# Substitutions in a minibinder directed at the KHA domain of rice AKT2

The target was the KHA domain of the potassium channel AKT2 from Oryza sativa subsp. japonica.

Target sequence: RVSIYRGHPFVRNRSSEAGKLINLPGTMEEFRIIIEEKLKVDARKTLIMNDEGAEIDSIDVIRDNDKLFIVTEEHMTAVASMDSVSGS

Starting design, an 82-residue minibinder: SEEARGRRIVRELRRVVRILKRRARRPSRRLLRITRSQRNIYRFRRRQMAASPELVAQLEELIAELEELIAELEALVAEMEQ

Modelled complex:
Amino acid sequence: RVSIYRGHPFVRNRSSEAGKLINLPGTMEEFRIIIEEKLKVDARKTLIMNDEGAEIDSIDVIRDNDKLFIVTEEHMTAVASMDSVSGS
Amino acid sequence: SEEARGRRIVRELRRVVRILKRRARRPSRRLLRITRSQRNIYRFRRRQMAASPELVAQLEELIAELEELIAELEALVAEMEQ
Repeated sequence: RVSIYRGHPFVRNRSSEAGKLINLPGTMEEFRIIIEEKLKVDARKTLIMNDEGAEIDSIDVIRDNDKLFIVTEEHMTAVASMDSVSGS
Repeated sequence: SEEARGRRIVRELRRVVRILKRRARRPSRRLLRITRSQRNIYRFRRRQMAASPELVAQLEELIAELEELIAELEALVAEMEQ
């Protein structure tokens, strides 16, 4: 099972939104269907990242209890947000 | 329009590259991770771009700048960590 989150992995804790726990399907196509259903996004327009910011493009590299971040268009200019976080 | 979206993406990446190059004067593992993340985002946006070949080429050049910066940061971070 894995946790999916809407947003960029480096811009966490800006909301109280919790991840959604799902059973990992056998293909990326099935995974994108689950993502659309659970997060109400167009999964074709999302980039899937792990918590290190690496792109996930194969179901085979996903491990049990992984945290996966579903990056939508609105989150793709993360540098501006990271400036805010890092600018202490 | 797709053209306007493409121009916005290119403009945004130019800003991103400028910011990351400035920050690279104080390199860190966190900055390296951020830079790699941005490269991955814009490679994804390039794959999805339905825009003129000129805009796609501009985006490719900027992504190449990120790749060069990543290589530079990798060397600097490795040197710092011995």

The site on the target combined a hydrophobic patch (L47, M49 and M76), a loop bearing H8 and F10, the acidic residues E52, E55 and E73, and a stretch from T77 to S86. The starting design met it mainly through helix 2. All structures and binding outcomes described here were computed, and none was measured in a laboratory.

## R to T at position 33 and F to V at position 44

Substituting R to T at position 33 and F to V at position 44 gave a large predicted loss against the starting design. In helix 2, binder R33 had rested on target F10 and formed a salt bridge with E52, while binder F44 had covered target K45, T46, L47 and M76. The variant could not be placed reliably. Shorter side chains plausibly gave up both sets of contacts, and the starting design was retained.

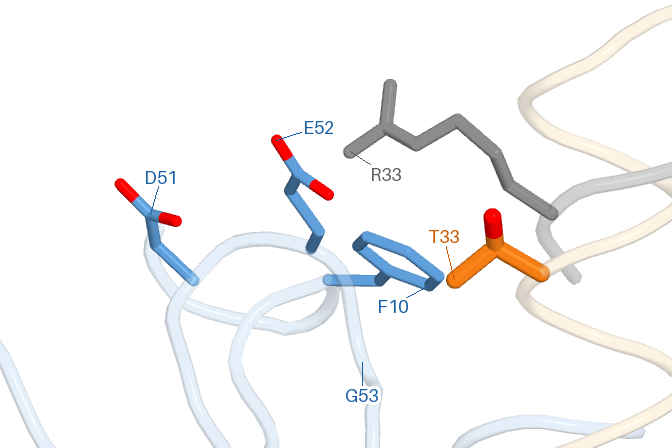
R to T at position 33, with the old side chain in gray, the new one in orange, and target F10, D51, E52 and G53 in blue. These views use one predicted model apiece and draw its polar contacts as dashes; the text follows the consensus of the predictions, so the two can differ.

## I to Q at position 19 and R to Y at position 45

The pairing of I to Q at position 19 with R to Y at position 45 produced a slight predicted gain. In helix 1, I19 had only grazed target V79 and D83, whereas Q19 settled against target A80, as did binder V16. In helix 2, Y45 kept the contact with target M76 but not the salt bridge to E73, and binder R23 lost its bridge to target D83. Better packing may have narrowly outweighed the lost charge pairs. Both substitutions were carried forward.

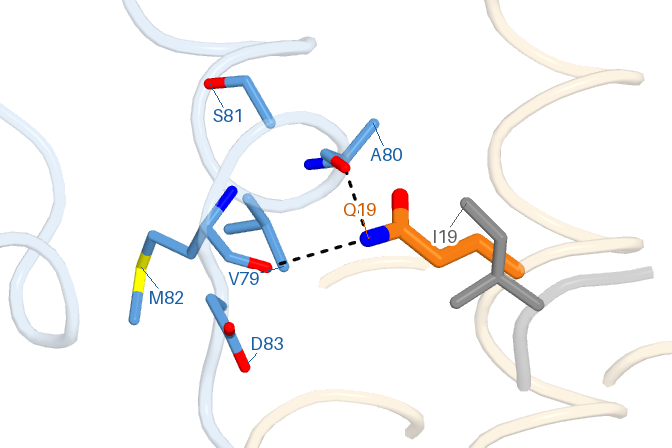
I to Q at position 19, beside target V79, A80 and D83.

## Q to R at position 19 and R to E at position 23

Changing Q to R at position 19 and R to E at position 23 brought a predicted gain. Binder R19 hydrogen-bonded to the target backbone at V79, A80 and M82, a role suited to arginine's long reach and multiple donors. Binder position 23 exchanged a backbone hydrogen bond at target M82 for packing against V85. Binder E12 also reached target T77, and binder V16 and L20 met target V79, suggesting a better seated helix 1. This became the best design so far.

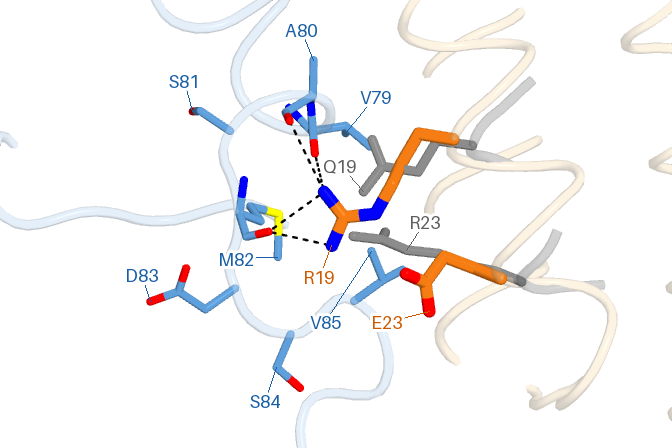
Q to R at position 19 and R to E at position 23, along target V79 to V85.

## R to V at position 8, L to I at position 31 and R to K at position 47

Together, R to V at position 8, L to I at position 31 and R to K at position 47 led to a predicted loss and were dropped. Binder V8 lacked the marginal contact of R8 with target E73, while binder I31 kept target V85 and added S86. Binder K47, although still positive, did not maintain the salt bridge to target E55. Lysine's shorter reach was one possible cause.

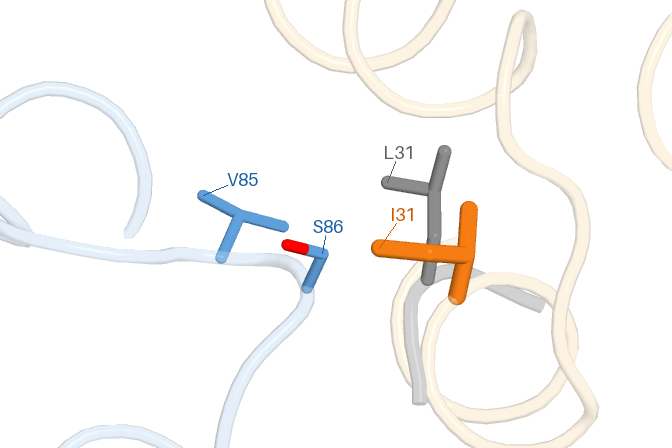
L to I at position 31, with target V85 and S86.

## F to I at position 44 and Q to S at position 48

With F to I at position 44 and Q to S at position 48, the predicted loss was large. No dependable binding geometry emerged, and neither substitution was kept. Isoleucine is hydrophobic but lacks the broad ring that had lain across target K45 to L47 and M76. Serine was probably too short to preserve the hydrogen bond from binder Q48 to the backbone of target R44.

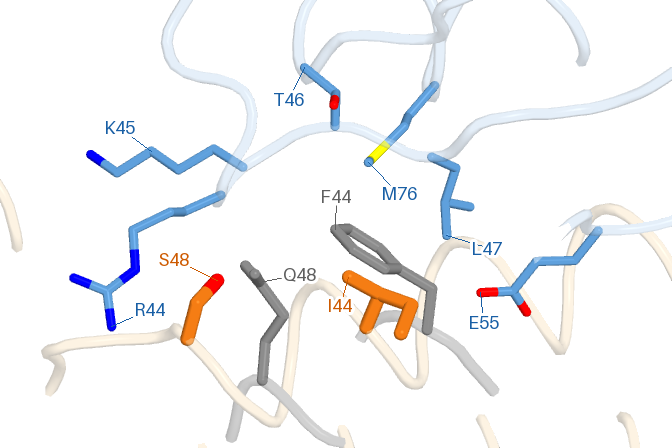
F to I at position 44 and Q to S at position 48, near target R44, K45, T46, L47 and M76.

## R to T at position 33 and I to W at position 34

A variant carrying R to T at position 33 and I to W at position 34 showed a predicted loss. Binder T33 still touched target F10. Binder I34 had contacted target V11, and W34 spread further, onto H8, F10, M82 and V85. Helix 1 gained some contacts and shed others. These changes did not readily explain the result, and the variant was set aside.

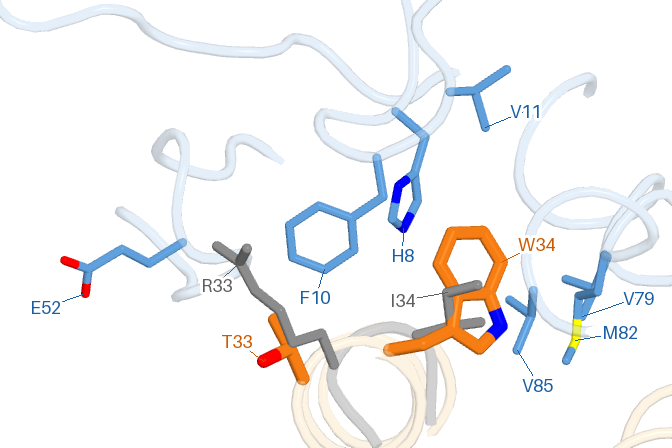
I to W at position 34 and R to T at position 33, with target H8, F10, V11, M82 and V85.

## I to K at position 34, N to R at position 40 and I to F at position 41

Combining I to K at position 34, N to R at position 40 and I to F at position 41 caused a large predicted loss. Binder I34 had touched target V11, binder N40 had hydrogen-bonded to the backbone of target G53, and binder I41 had sat on target L47, M49 and M76. The variant's placement was uncertain, so disruption by added charge or altered shape remained an inference. None of the substitutions was retained.

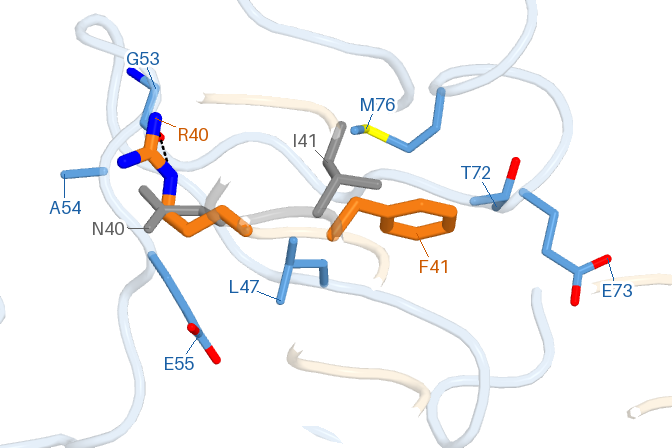
I to F at position 41 and N to R at position 40, near target L47, G53, E55 and M76.

## R to F at position 33 and F to K at position 44

Introducing R to F at position 33 and F to K at position 44 resulted in a large predicted loss. The variant yielded no trustworthy complex and was discarded. Binder F33 could in principle still have packed against target F10. The likelier problem was binder K44, which put a flexible, charged chain where a ring had met target L47 and M76.

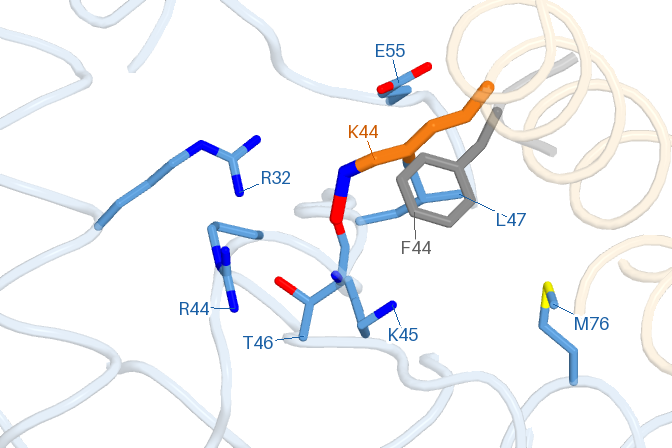
F to K at position 44, with target K45, T46, L47 and M76.

## R to I at position 33 and I to W at position 41

Substitution of R to I at position 33 and I to W at position 41 left predicted binding essentially unchanged. Binder I33 kept target F10 and also touched E52. Binder W41 retained target L47 and M76, trading M49 for T72 and E73. Position 41 could thus accommodate a large ring, at least in this pairing, but the best design so far stayed as it was.

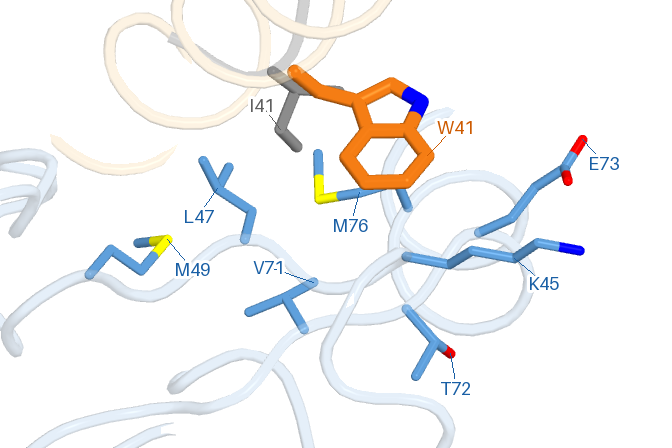
I to W at position 41, among target L47, M49, T72, E73 and M76.

## R to I at position 15 and R to H at position 47

After R to I at position 15 and R to H at position 47, a predicted loss followed. Binder R15 had packed against target A80, which I15 only brushed. Binder H47, shorter than arginine and mostly uncharged, lost the salt bridge to target E55. The parallel with K47 suggested that this bridge mattered, although neither variant isolated it. Both arginines were retained.

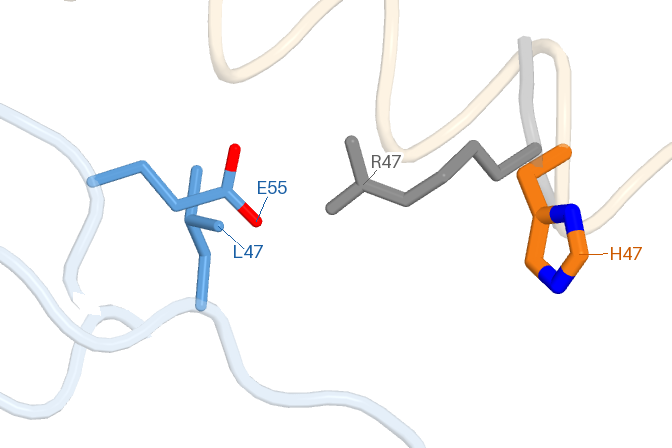
R to H at position 47, with target L47 and E55.

## I to F at position 41 and Y to M at position 45

The variant with I to F at position 41 and Y to M at position 45 suffered a large predicted loss and was dropped. Both original binder residues had contacted target M76, and no reliable arrangement was found without them. F41 had now appeared in two large losses, but the tolerance of W41 argued against bulk alone as the cause.

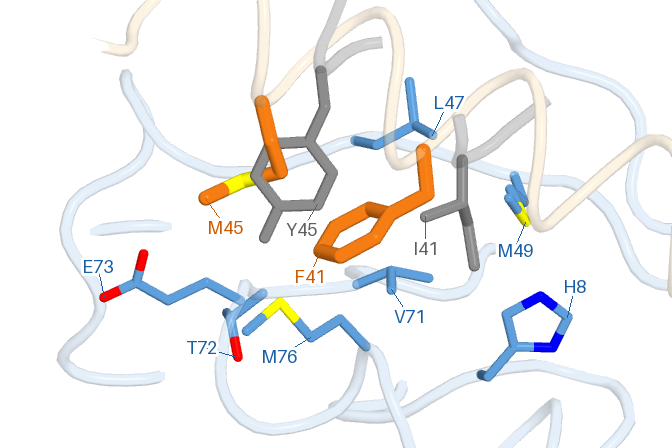
I to F at position 41 and Y to M at position 45, near target L47, M49, E73 and M76.

## E to K at position 12 and Q to Y at position 38

Exchanging E to K at position 12 and Q to Y at position 38 made little difference to predicted binding. Binder position 12 touched target T77 with either charge, while binder position 38 moved from target V79 to M82. Binder V16 shifted its contacts to target M82 too. The changes appeared to offset one another, and neither substitution was adopted.

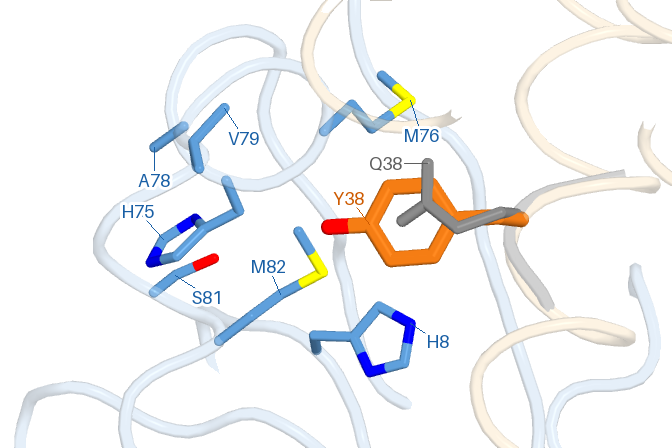
Q to Y at position 38, with target H8, M76, V79 and M82.

## S to V at position 37 and I to R at position 41

For S to V at position 37 and I to R at position 41, the outcome was a large predicted loss. The binder's position was poorly defined, and the variant was abandoned. Valine lacks the hydroxyl with which binder S37 could hydrogen-bond to target H8. Binder R41 would have brought a charge against target L47, M49 and M76, which was probably costly.

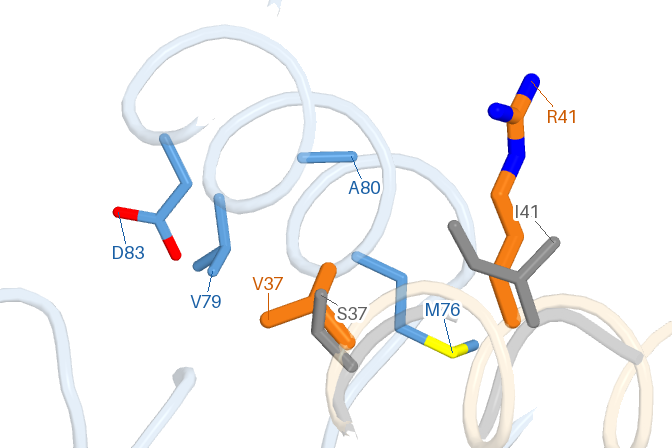
S to V at position 37 and I to R at position 41, with the earlier binder superimposed on the variant and target M76, V79, A80 and D83 drawn.

## R to Y at position 19, R to M at position 30 and F to W at position 44

Making R to Y at position 19, R to M at position 30 and F to W at position 44 yielded a predicted gain. Binder W44 preserved the packing of F44 and added a hydrogen bond to the backbone of target T46, presumably through its indole NH. Binder Y19 kept the backbone bond at target M82, gave up those at V79 and A80, and packed against A80 and V85. Binder M30 replaced backbone bonds to target F10 and V85 with packing against V85.

Elsewhere, binder L13 reached target M76, and binder R33 regained its bridge to target E52. No single substitution could be credited, and all three entered the best design so far.

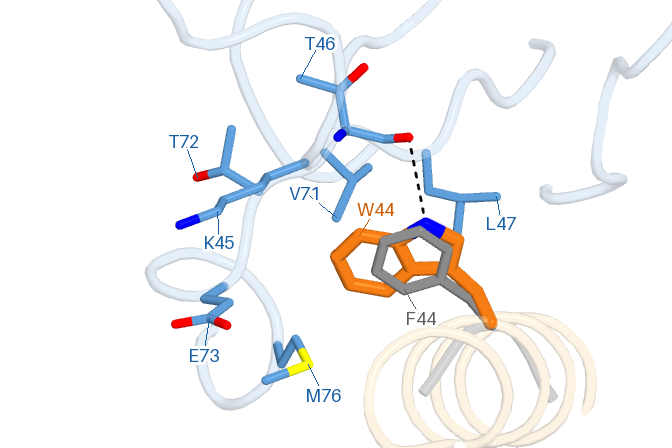
F to W at position 44, beside target K45, T46, L47 and M76.

## I to M at position 34 and Q to L at position 38

Adding I to M at position 34 and Q to L at position 38 incurred a predicted loss. Binder I34 had spanned target F10, V79, M82 and V85, but M34 held only F10. Binder L38 touched target V79 and V85, yet lacked glutamine's hydrogen bonds to H8 and the M76 backbone. The binder shifted, possibly because those directional bonds had helped to position it. Neither substitution was kept.

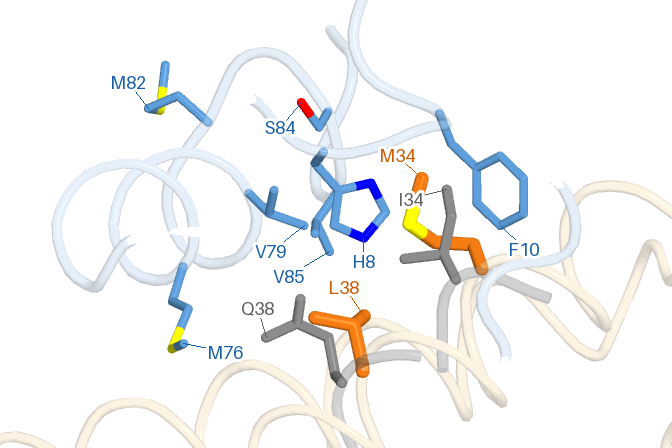
I to M at position 34 and Q to L at position 38, with target H8, F10, M76, V79, M82 and V85.

## The final design and what the predictions favored

The best design overall carried I to Y at position 19, R to E at position 23, R to M at position 30, F to W at position 44 and R to Y at position 45. It showed a large predicted gain over the start, with an interface modelled at moderate confidence.

Final sequence: SEEARGRRIVRELRRVVRYLKREARRPSRMLLRITRSQRNIYRWYRRQMAASPELVAQLEELIAELEELIAELEALVAEMEQ

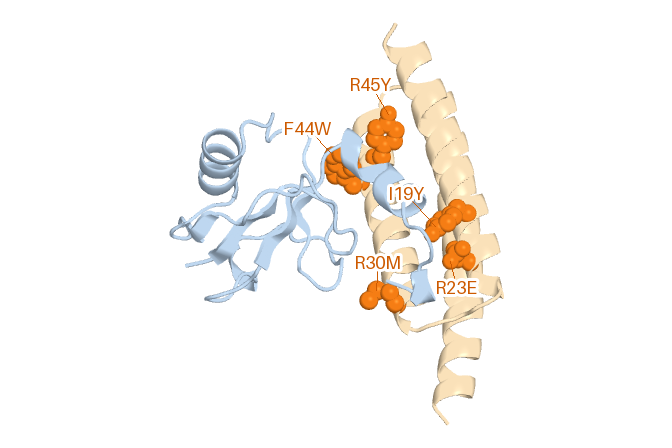
The final complex, with the target in pale blue, the binder in pale orange and side chains differing from the start as orange spheres.

Because every variant combined substitutions, preferences at single positions were inferred. The predictions favored a hydrophobic core on helix 2, facing target L47, M49 and M76, with an aromatic residue at binder position 44 and I at 41, where W was also tolerated. Around this core, they favored keeping binder I34 against target F10, binder Q38 and N40 for hydrogen bonds, and binder R47 opposite target E55. On helix 1, they favored R or Y at position 19, both able to hydrogen-bond to the target backbone near M82, along with packing against target V85.

The predictions disfavored variants with V, I or K at binder position 44, F or R at 41, or the replacements tried at 34 and 47. Extra contacts alone did not ensure a predicted gain.